A binder for this site has to cover greasy valine and leucine side chains while also accommodating the serines, exposed backbone and positive charges around them. The target is an HTH marR-type domain-containing protein from Comamonadaceae, and the binder is a 63-residue helical miniprotein.

Target sequence: MPNPDSTVRQLAALEQCLQISASHARIQRVLDEELGTYHGLSYSDFILLTRLLRADNQRLQVSALVPTMGVQASAVVRQLLPLEKTGWLQRDTQPAADGKRYVRLRPAGMGRLNEATQTVQQACAALV

Starting binder: MPILTPRQQRQLDRLFASFLSNLAAIIRAYADSDDEEDLRREIEMLEDYYEQEYDSFMEEVAS

In silico complex, binder last:
Amino acid sequence: MPNPDSTVRQLAALEQCLQISASHARIQRVLDEELGTYHGLSYSDFILLTRLLRADNQRLQVSALVPTMGVQASAVVRQLLPLEKTGWLQRDTQPAADGKRYVRLRPAGMGRLNEATQTVQQACAALV
Amino acid sequence: MPILTPRQQRQLDRLFASFLSNLAAIIRAYADSDDEEDLRREIEMLEDYYEQEYDSFMEEVAS
Repeated sequence: MPNPDSTVRQLAALEQCLQISASHARIQRVLDEELGTYHGLSYSDFILLTRLLRADNQRLQVSALVPTMGVQASAVVRQLLPLEKTGWLQRDTQPAADGKRYVRLRPAGMGRLNEATQTVQQACAALV
Repeated sequence: MPILTPRQQRQLDRLFASFLSNLAAIIRAYADSDDEEDLRREIEMLEDYYEQEYDSFMEEVAS
């Protein structure tokens, strides 16, 4: 039989994970509806673009971006392609001066994100 | 290529399995599509991701 204190910690950790998951699902649903209605933008795209905006020089290697999204690498790759086609971000086709390839936020993407951020800020204030 | 510990070998095996799983997911998504250029671009991005992951792994091994 497992150590009772260890079992209690495991049950508490499970409950915390479930609560975080439920809170995230609620926030995602509300923000996705608001972003879709006013900006034609999904919650997931808003998060991805925001991570690029906040990164140094508004760029990230895909290896740095994928873990922040919390999904499989293939899902992020599939998300990036339409965003590249819209011109909101671009993928390096050649390594940068440091030898690395980046995904970069473009001015059109930044403009779209700035407009959407005002909507998200108001929605978040209503949720807290 | 440096000699890997059993733990490091398991890590490398998991990285390769992860690549194959994600590659399969991309290929399945295009099963009924004629868009070869989009497929190619998604595979290239996935390759870039796993090259970066492999490089990071090898730097850790060497440290």

Every structure here is computed, and every verdict on binding comes from scoring those modelled interfaces, without measurement.

At the start, the binder's first helix presents N22, I26 and A29 to target S74 and R78. Its second helix, from D38 to Q52, runs across the target from K85 to S63. Each variant is compared with the parent, the best design so far, which stays in place unless a variant improves on it.

What follows from D35N in a binder loop and D38E in the second helix?

Prediction: a large loss. N35 gives up a faint contact with target K85, while E38 still pairs with K85 and touches L81. However, the binder shifts, and its E42 loses the salt bridge to target R78. The longer acid may keep its own partner at a neighbour's expense.

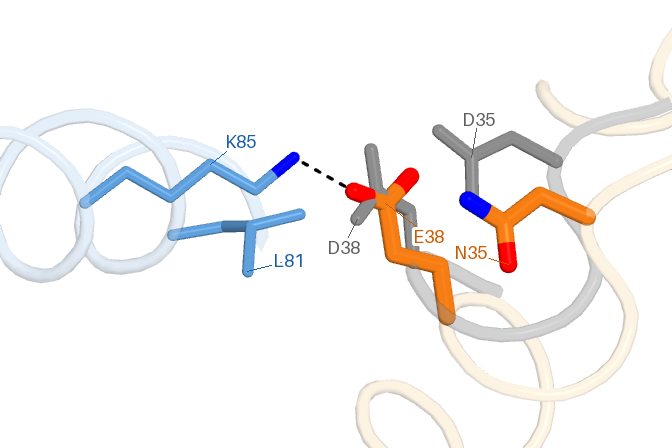
D38E and D35N beside target L81 and K85, with old side chains gray, new ones orange and target residues blue. In every panel, a dashed line is a polar contact in that particular model; a bond that most other predictions lack is treated as absent in the text.

How does the binder respond to N22S and M45S, one in each helix?

Prediction: binding is weaker. N22 hydrogen-bonds to the backbone of target A73 and S74, and M45 lies against target V77, L80, L81 and R91. Neither serine holds a contact, and the binder docks differently. Both may be too short for these jobs.

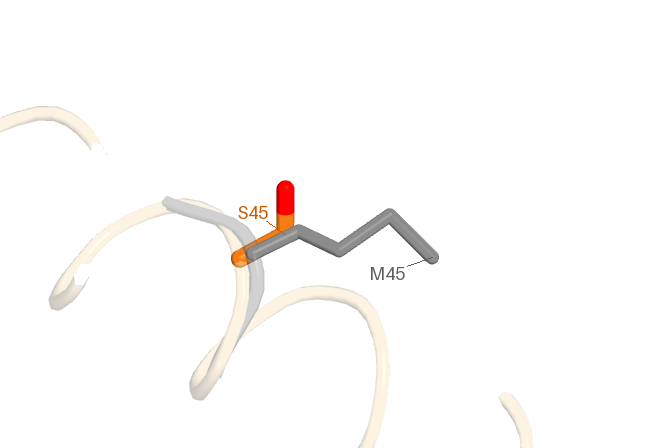
M45S, with the old binder laid onto the new pose and no target residue near enough to draw.

What about A29K in the first helix with Y49F in the second?

Prediction: the variant binds worse. The binder repositions, losing the contact of A29 with target R78 and those of Y49 with target V62, S63, V66 and A73. Lysine may be repelled by the arginine, or the tyrosine hydroxyl may matter; this pair cannot separate the two.

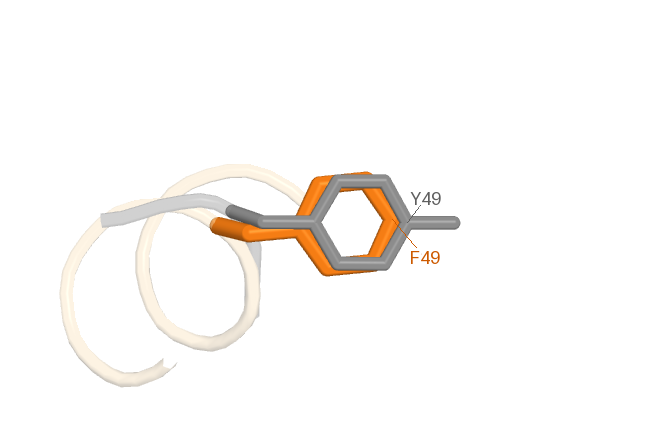
Y49F, with the old binder laid onto the new pose and no target residue in range.

Suppose the same positions take A29F and Y49N?

Prediction: binding weakens greatly, and no reliable complex emerges. Plausibly, phenylalanine crowds target R78, or the small, polar asparagine cannot replace a ring against target V62 and V66.

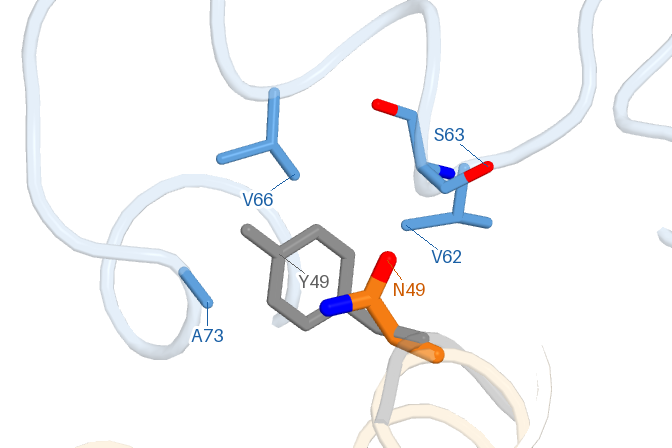
Y49N laid onto the parent's pose, with target V62, S63, V66 and A73.

What do R41A and A62S, both in the binder's second helix, bring?

Prediction: a gain, and this variant becomes the parent. R41 touches target L81 and pairs with E84, but also sits near the positive target R91. Alanine gives up the salt bridge and removes that likely repulsion, which may be a worthwhile trade. Binder position 62 has no steady contact either way. Elsewhere, binder Q52 gains a hydrogen bond to target Q61, and binder D48 loses its pairing with R91.

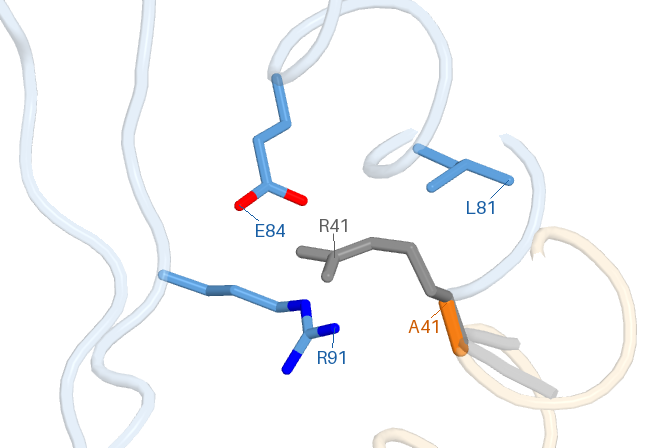
R41A with target L81, E84 and R91.

How does this parent take A41K and Q52E along its second helix?

Prediction: essentially no change. K41 restores packing against target L81, and binder D48 pairs with target R91 again. E52 loses the hydrogen bond to target Q61 but keeps those to S63, as a carboxylate can still accept them. A positive charge at 41 is thus tolerated in this combination.

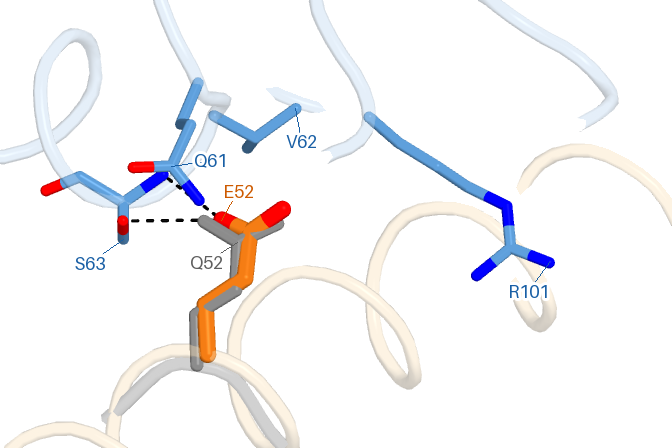
Q52E with target Q61, V62, S63 and R101.

What is the effect of A25P in the first helix and D48S in the second?

Prediction: binding stays about level. Proline only grazes target S74, as alanine does, and S48 lets go of target R101. Small contacts come and go elsewhere, suggesting that neither position is a mainstay.

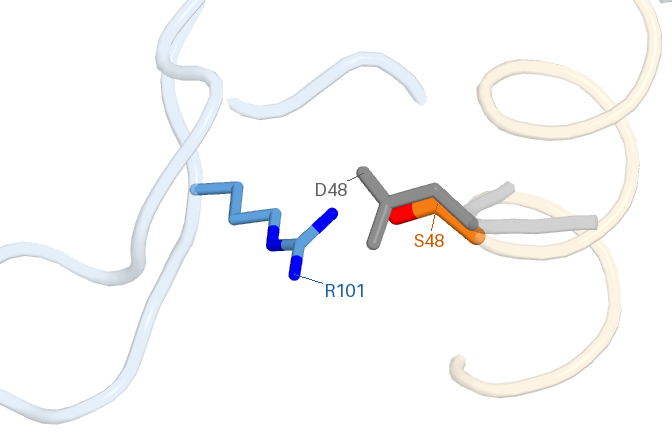
D48S with target R101.

What happens when D38E is paired with L46I on the same helix?

Prediction: much weaker binding. E38 keeps the salt bridge to target K85, and I46 touches target S74 and V77 as well as A73. Farther along, binder Q52 loses its hydrogen bond to the target's S63 backbone. Extra local contacts may come at the cost of the helix's overall seating.

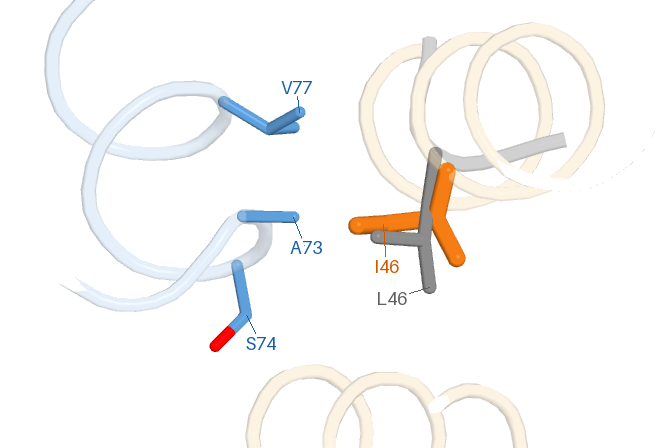
L46I with target A73, S74 and V77.

Where do M45T and Y49P, a helical turn apart, leave the binder?

Prediction: it binds far worse, with no dependable pose. Both large side chains covering the target's nonpolar patch, from V62 to L81, are gone. Proline also lacks the backbone NH needed within a helix, so it may distort the binder.

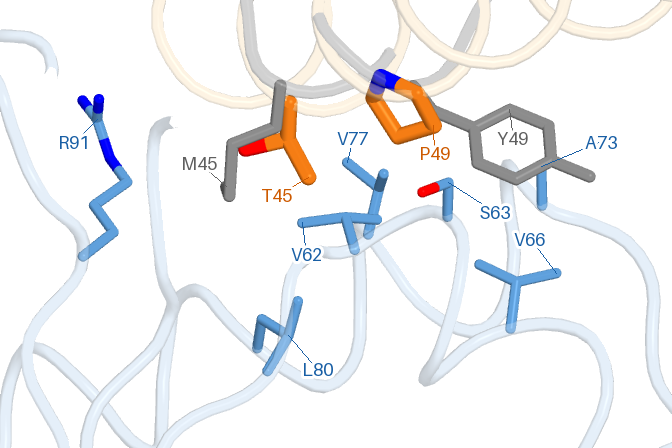
M45T and Y49P laid onto the parent's pose, with target V62, S63, V66, A73, V77, L80 and R91.

How do E42R and Y50F play out in the second helix?

Prediction: the loss is large. R42 still rests against target V77, R78 and L81, but a positive charge now replaces the salt-bridge partner of R78. Position 50 only brushes target A73 with either ring, making the charge reversal the likelier cause.

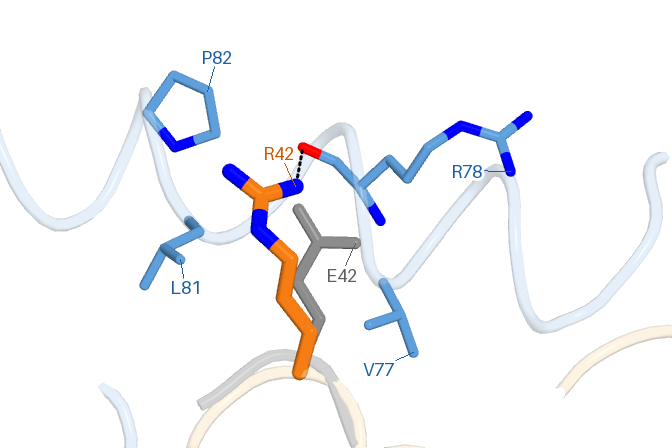
E42R with target V77, R78, L81 and P82.

What if N22E and Q52E put a glutamate in each helix?

Prediction: binding is about the same. E22 preserves the hydrogen bonds to target A73 and S74, and E52 those to target Q61 and S63. Accepting hydrogen bonds appears to matter more here than being neutral.

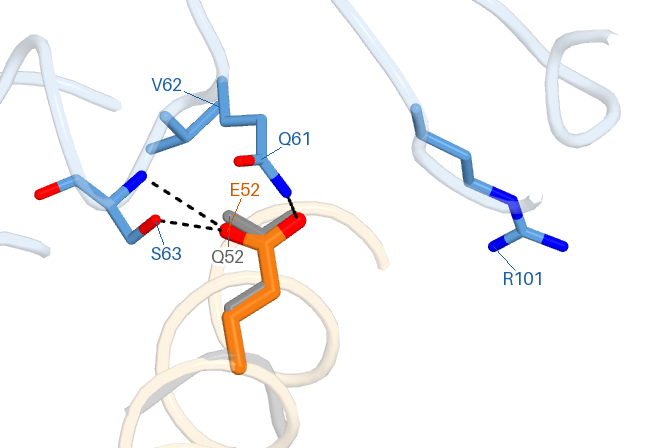
Q52E with target Q61, V62, S63 and R101.

What comes of the adjacent second-helix replacements D48E and Y49K?

Prediction: they weaken binding sharply. The binder adopts another pose, in which neither residue holds the target. Since position 48 tolerates serine in an earlier variant, suspicion falls on exchanging the ring for a charge beside target V62 and V66.

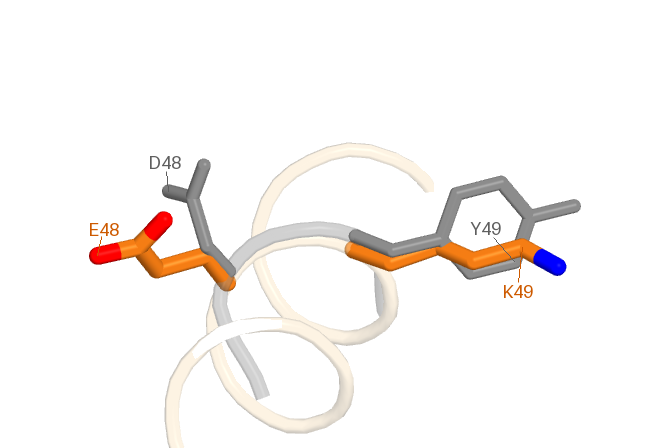
Y49K and D48E, with the old binder laid onto the new pose and no target residue close enough to show.

How does the second helix fare with E44W and E53Q?

Prediction: a loss. W44 drops a marginal contact with target R91, and Q53 skims target S63 just as glutamate does. Binder Q52 loses its bond to the S63 backbone, though the replaced residues' own contacts do little to explain the result.

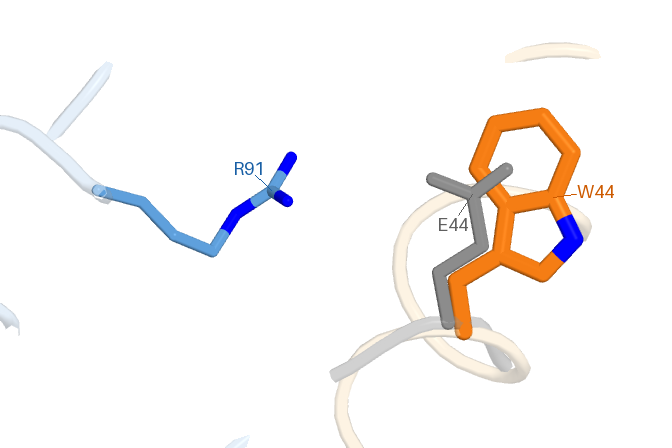
E44W with target R91.

What do N22L in the first helix and E53D in the second do?

Prediction: binding is far weaker, and no pose is trustworthy. Leucine cannot accept hydrogen bonds from the backbone of target A73 and S74, a likely cost. Shortening the acid beside target S63 may also contribute.

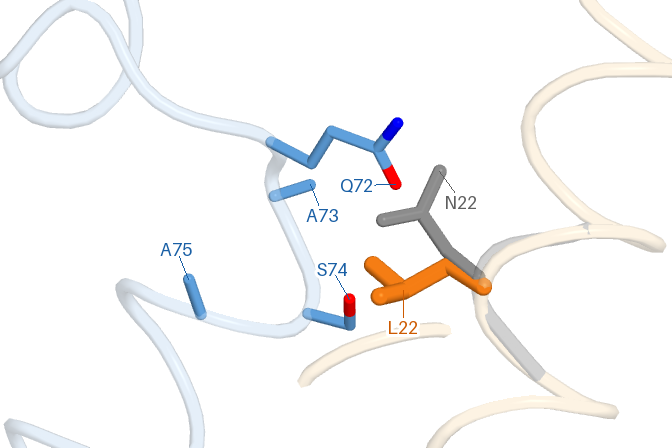
N22L laid onto the parent's pose, with target Q72, A73, S74 and A75.

And I26R with E53V, again one per helix?

Prediction: a large loss, with the docking left uncertain. I26 rests on target S74 in the parent, and an arginine there could meet repulsion from target R78. Valine, replacing a residue that hardly reaches target S63, is also a poor helix former.

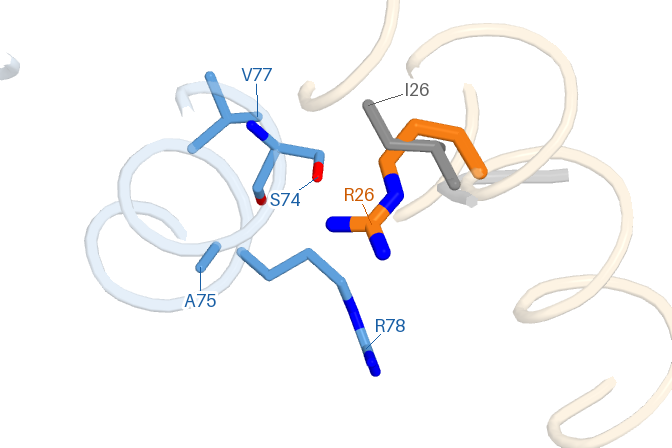
I26R laid onto the parent's pose, with target S74, A75, V77 and R78.

How does N22E behave alongside E36D in the second helix?

Prediction: no appreciable difference. E22 again hydrogen-bonds to target A73 and S74, and now touches Q72, while binder position 36 stays clear of the target. Binder Q52 loses its bond to the target's S63 backbone, so that loss alone need not be costly.

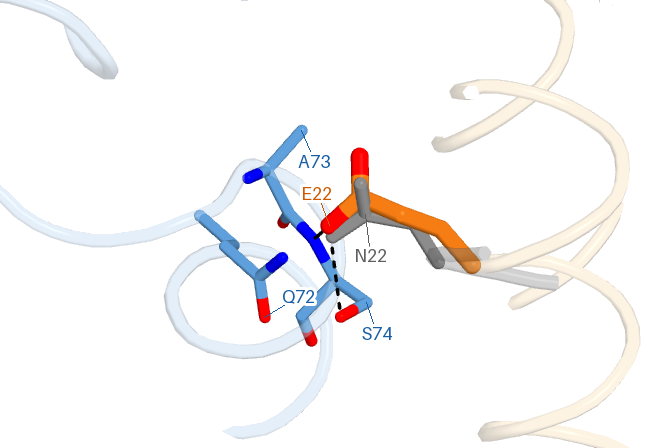
N22E with target Q72, A73 and S74.

What results from E42Y and Q52K in the second helix?

Prediction: the variant binds much worse. Y42 retains packing against target V77, R78 and L81 but forms no salt bridge. K52 touches target S63 without the former hydrogen bonds, since lysine's side chain cannot accept them. Packing alone seems insufficient at one or both positions.

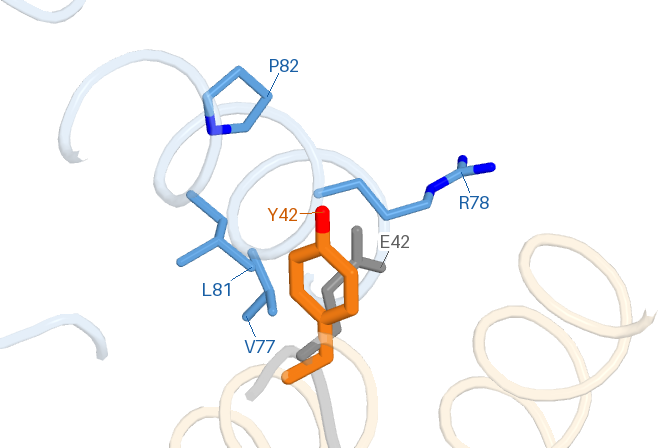
E42Y with target V77, R78, L81 and P82.

What about D38N and E53D, far apart on the second helix?

Prediction: binding weakens considerably. The binder docks elsewhere or at another angle, and neither new residue keeps a contact. Asparagine matches aspartate's size but lacks the charge to pair with target K85. That may explain the loss, although E53D is also present in another much weaker variant.

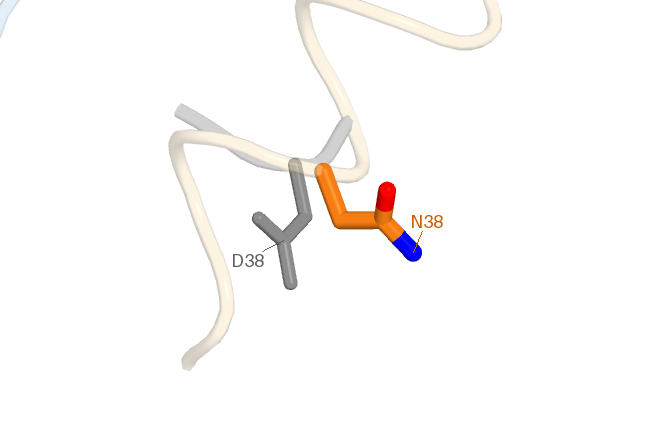
D38N, with the old binder laid onto the new pose and no target residue within drawing range.

What follows from Y30N in the first helix and E53M in the second?

Prediction: binding is stronger, and both replacements are kept. M53 packs against target S63, which glutamate scarcely reaches, perhaps because a long, uncharged chain settles there more readily. Position 30 trades a faint contact with target L81 for one with R78, and binder Q52 loses its hydrogen bond to target Q61. Neither replacement is tested alone.

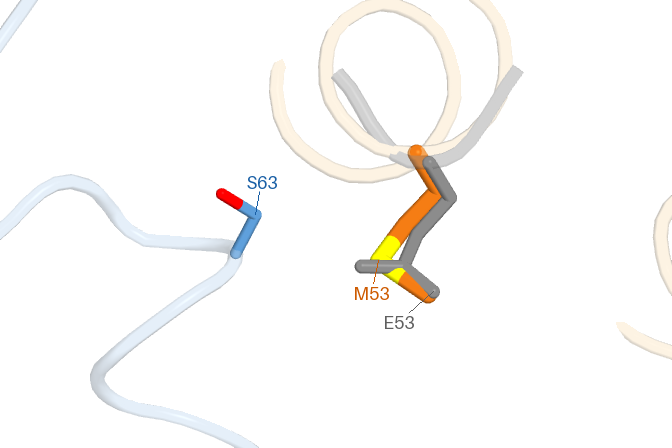
E53M with target S63.

This variant is the best overall. It carries Y30N, R41A, E53M and A62S, has a confidently modelled interface, and is predicted to bind far better than the starting design.

Final binder: MPILTPRQQRQLDRLFASFLSNLAAIIRANADSDDEEDLRAEIEMLEDYYEQMYDSFMEEVSS

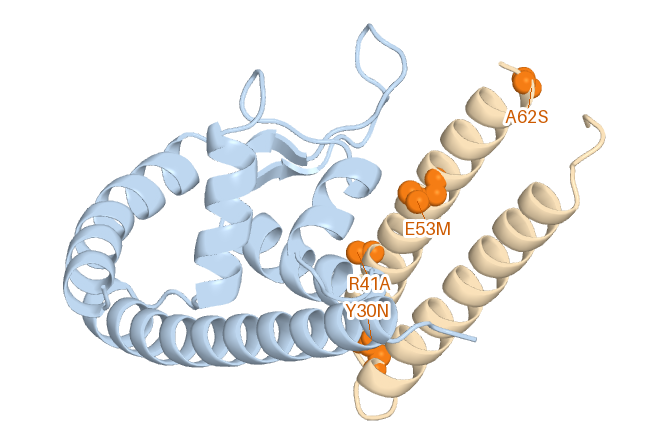
The final complex, with the target pale blue, the binder pale orange and side chains that differ from the start as orange spheres.

Because all replacements come in pairs, the lessons for single positions are inferences. The predictions favor a core of large side chains: binder M45 over target V77, L80 and L81, and Y49 over target V62, V66 and A73, with L46 alongside. They favor acids facing the target's positive charges, E42 for R78 and specifically the short D38 for K85. Binder positions 22 and 52 suit hydrogen-bond acceptors, N or E for target A73 and S74, and Q or E for target S63. At the edges, the best design has alanine at 41 and methionine at 53.

The predictions argue against shrinking the core or replacing Y49, removing the charge at 38 or 42, and putting leucine or serine at 22 or lysine at 52. They also discourage positive charges near target R78, where the binder does best keeping I26 and the compact A29.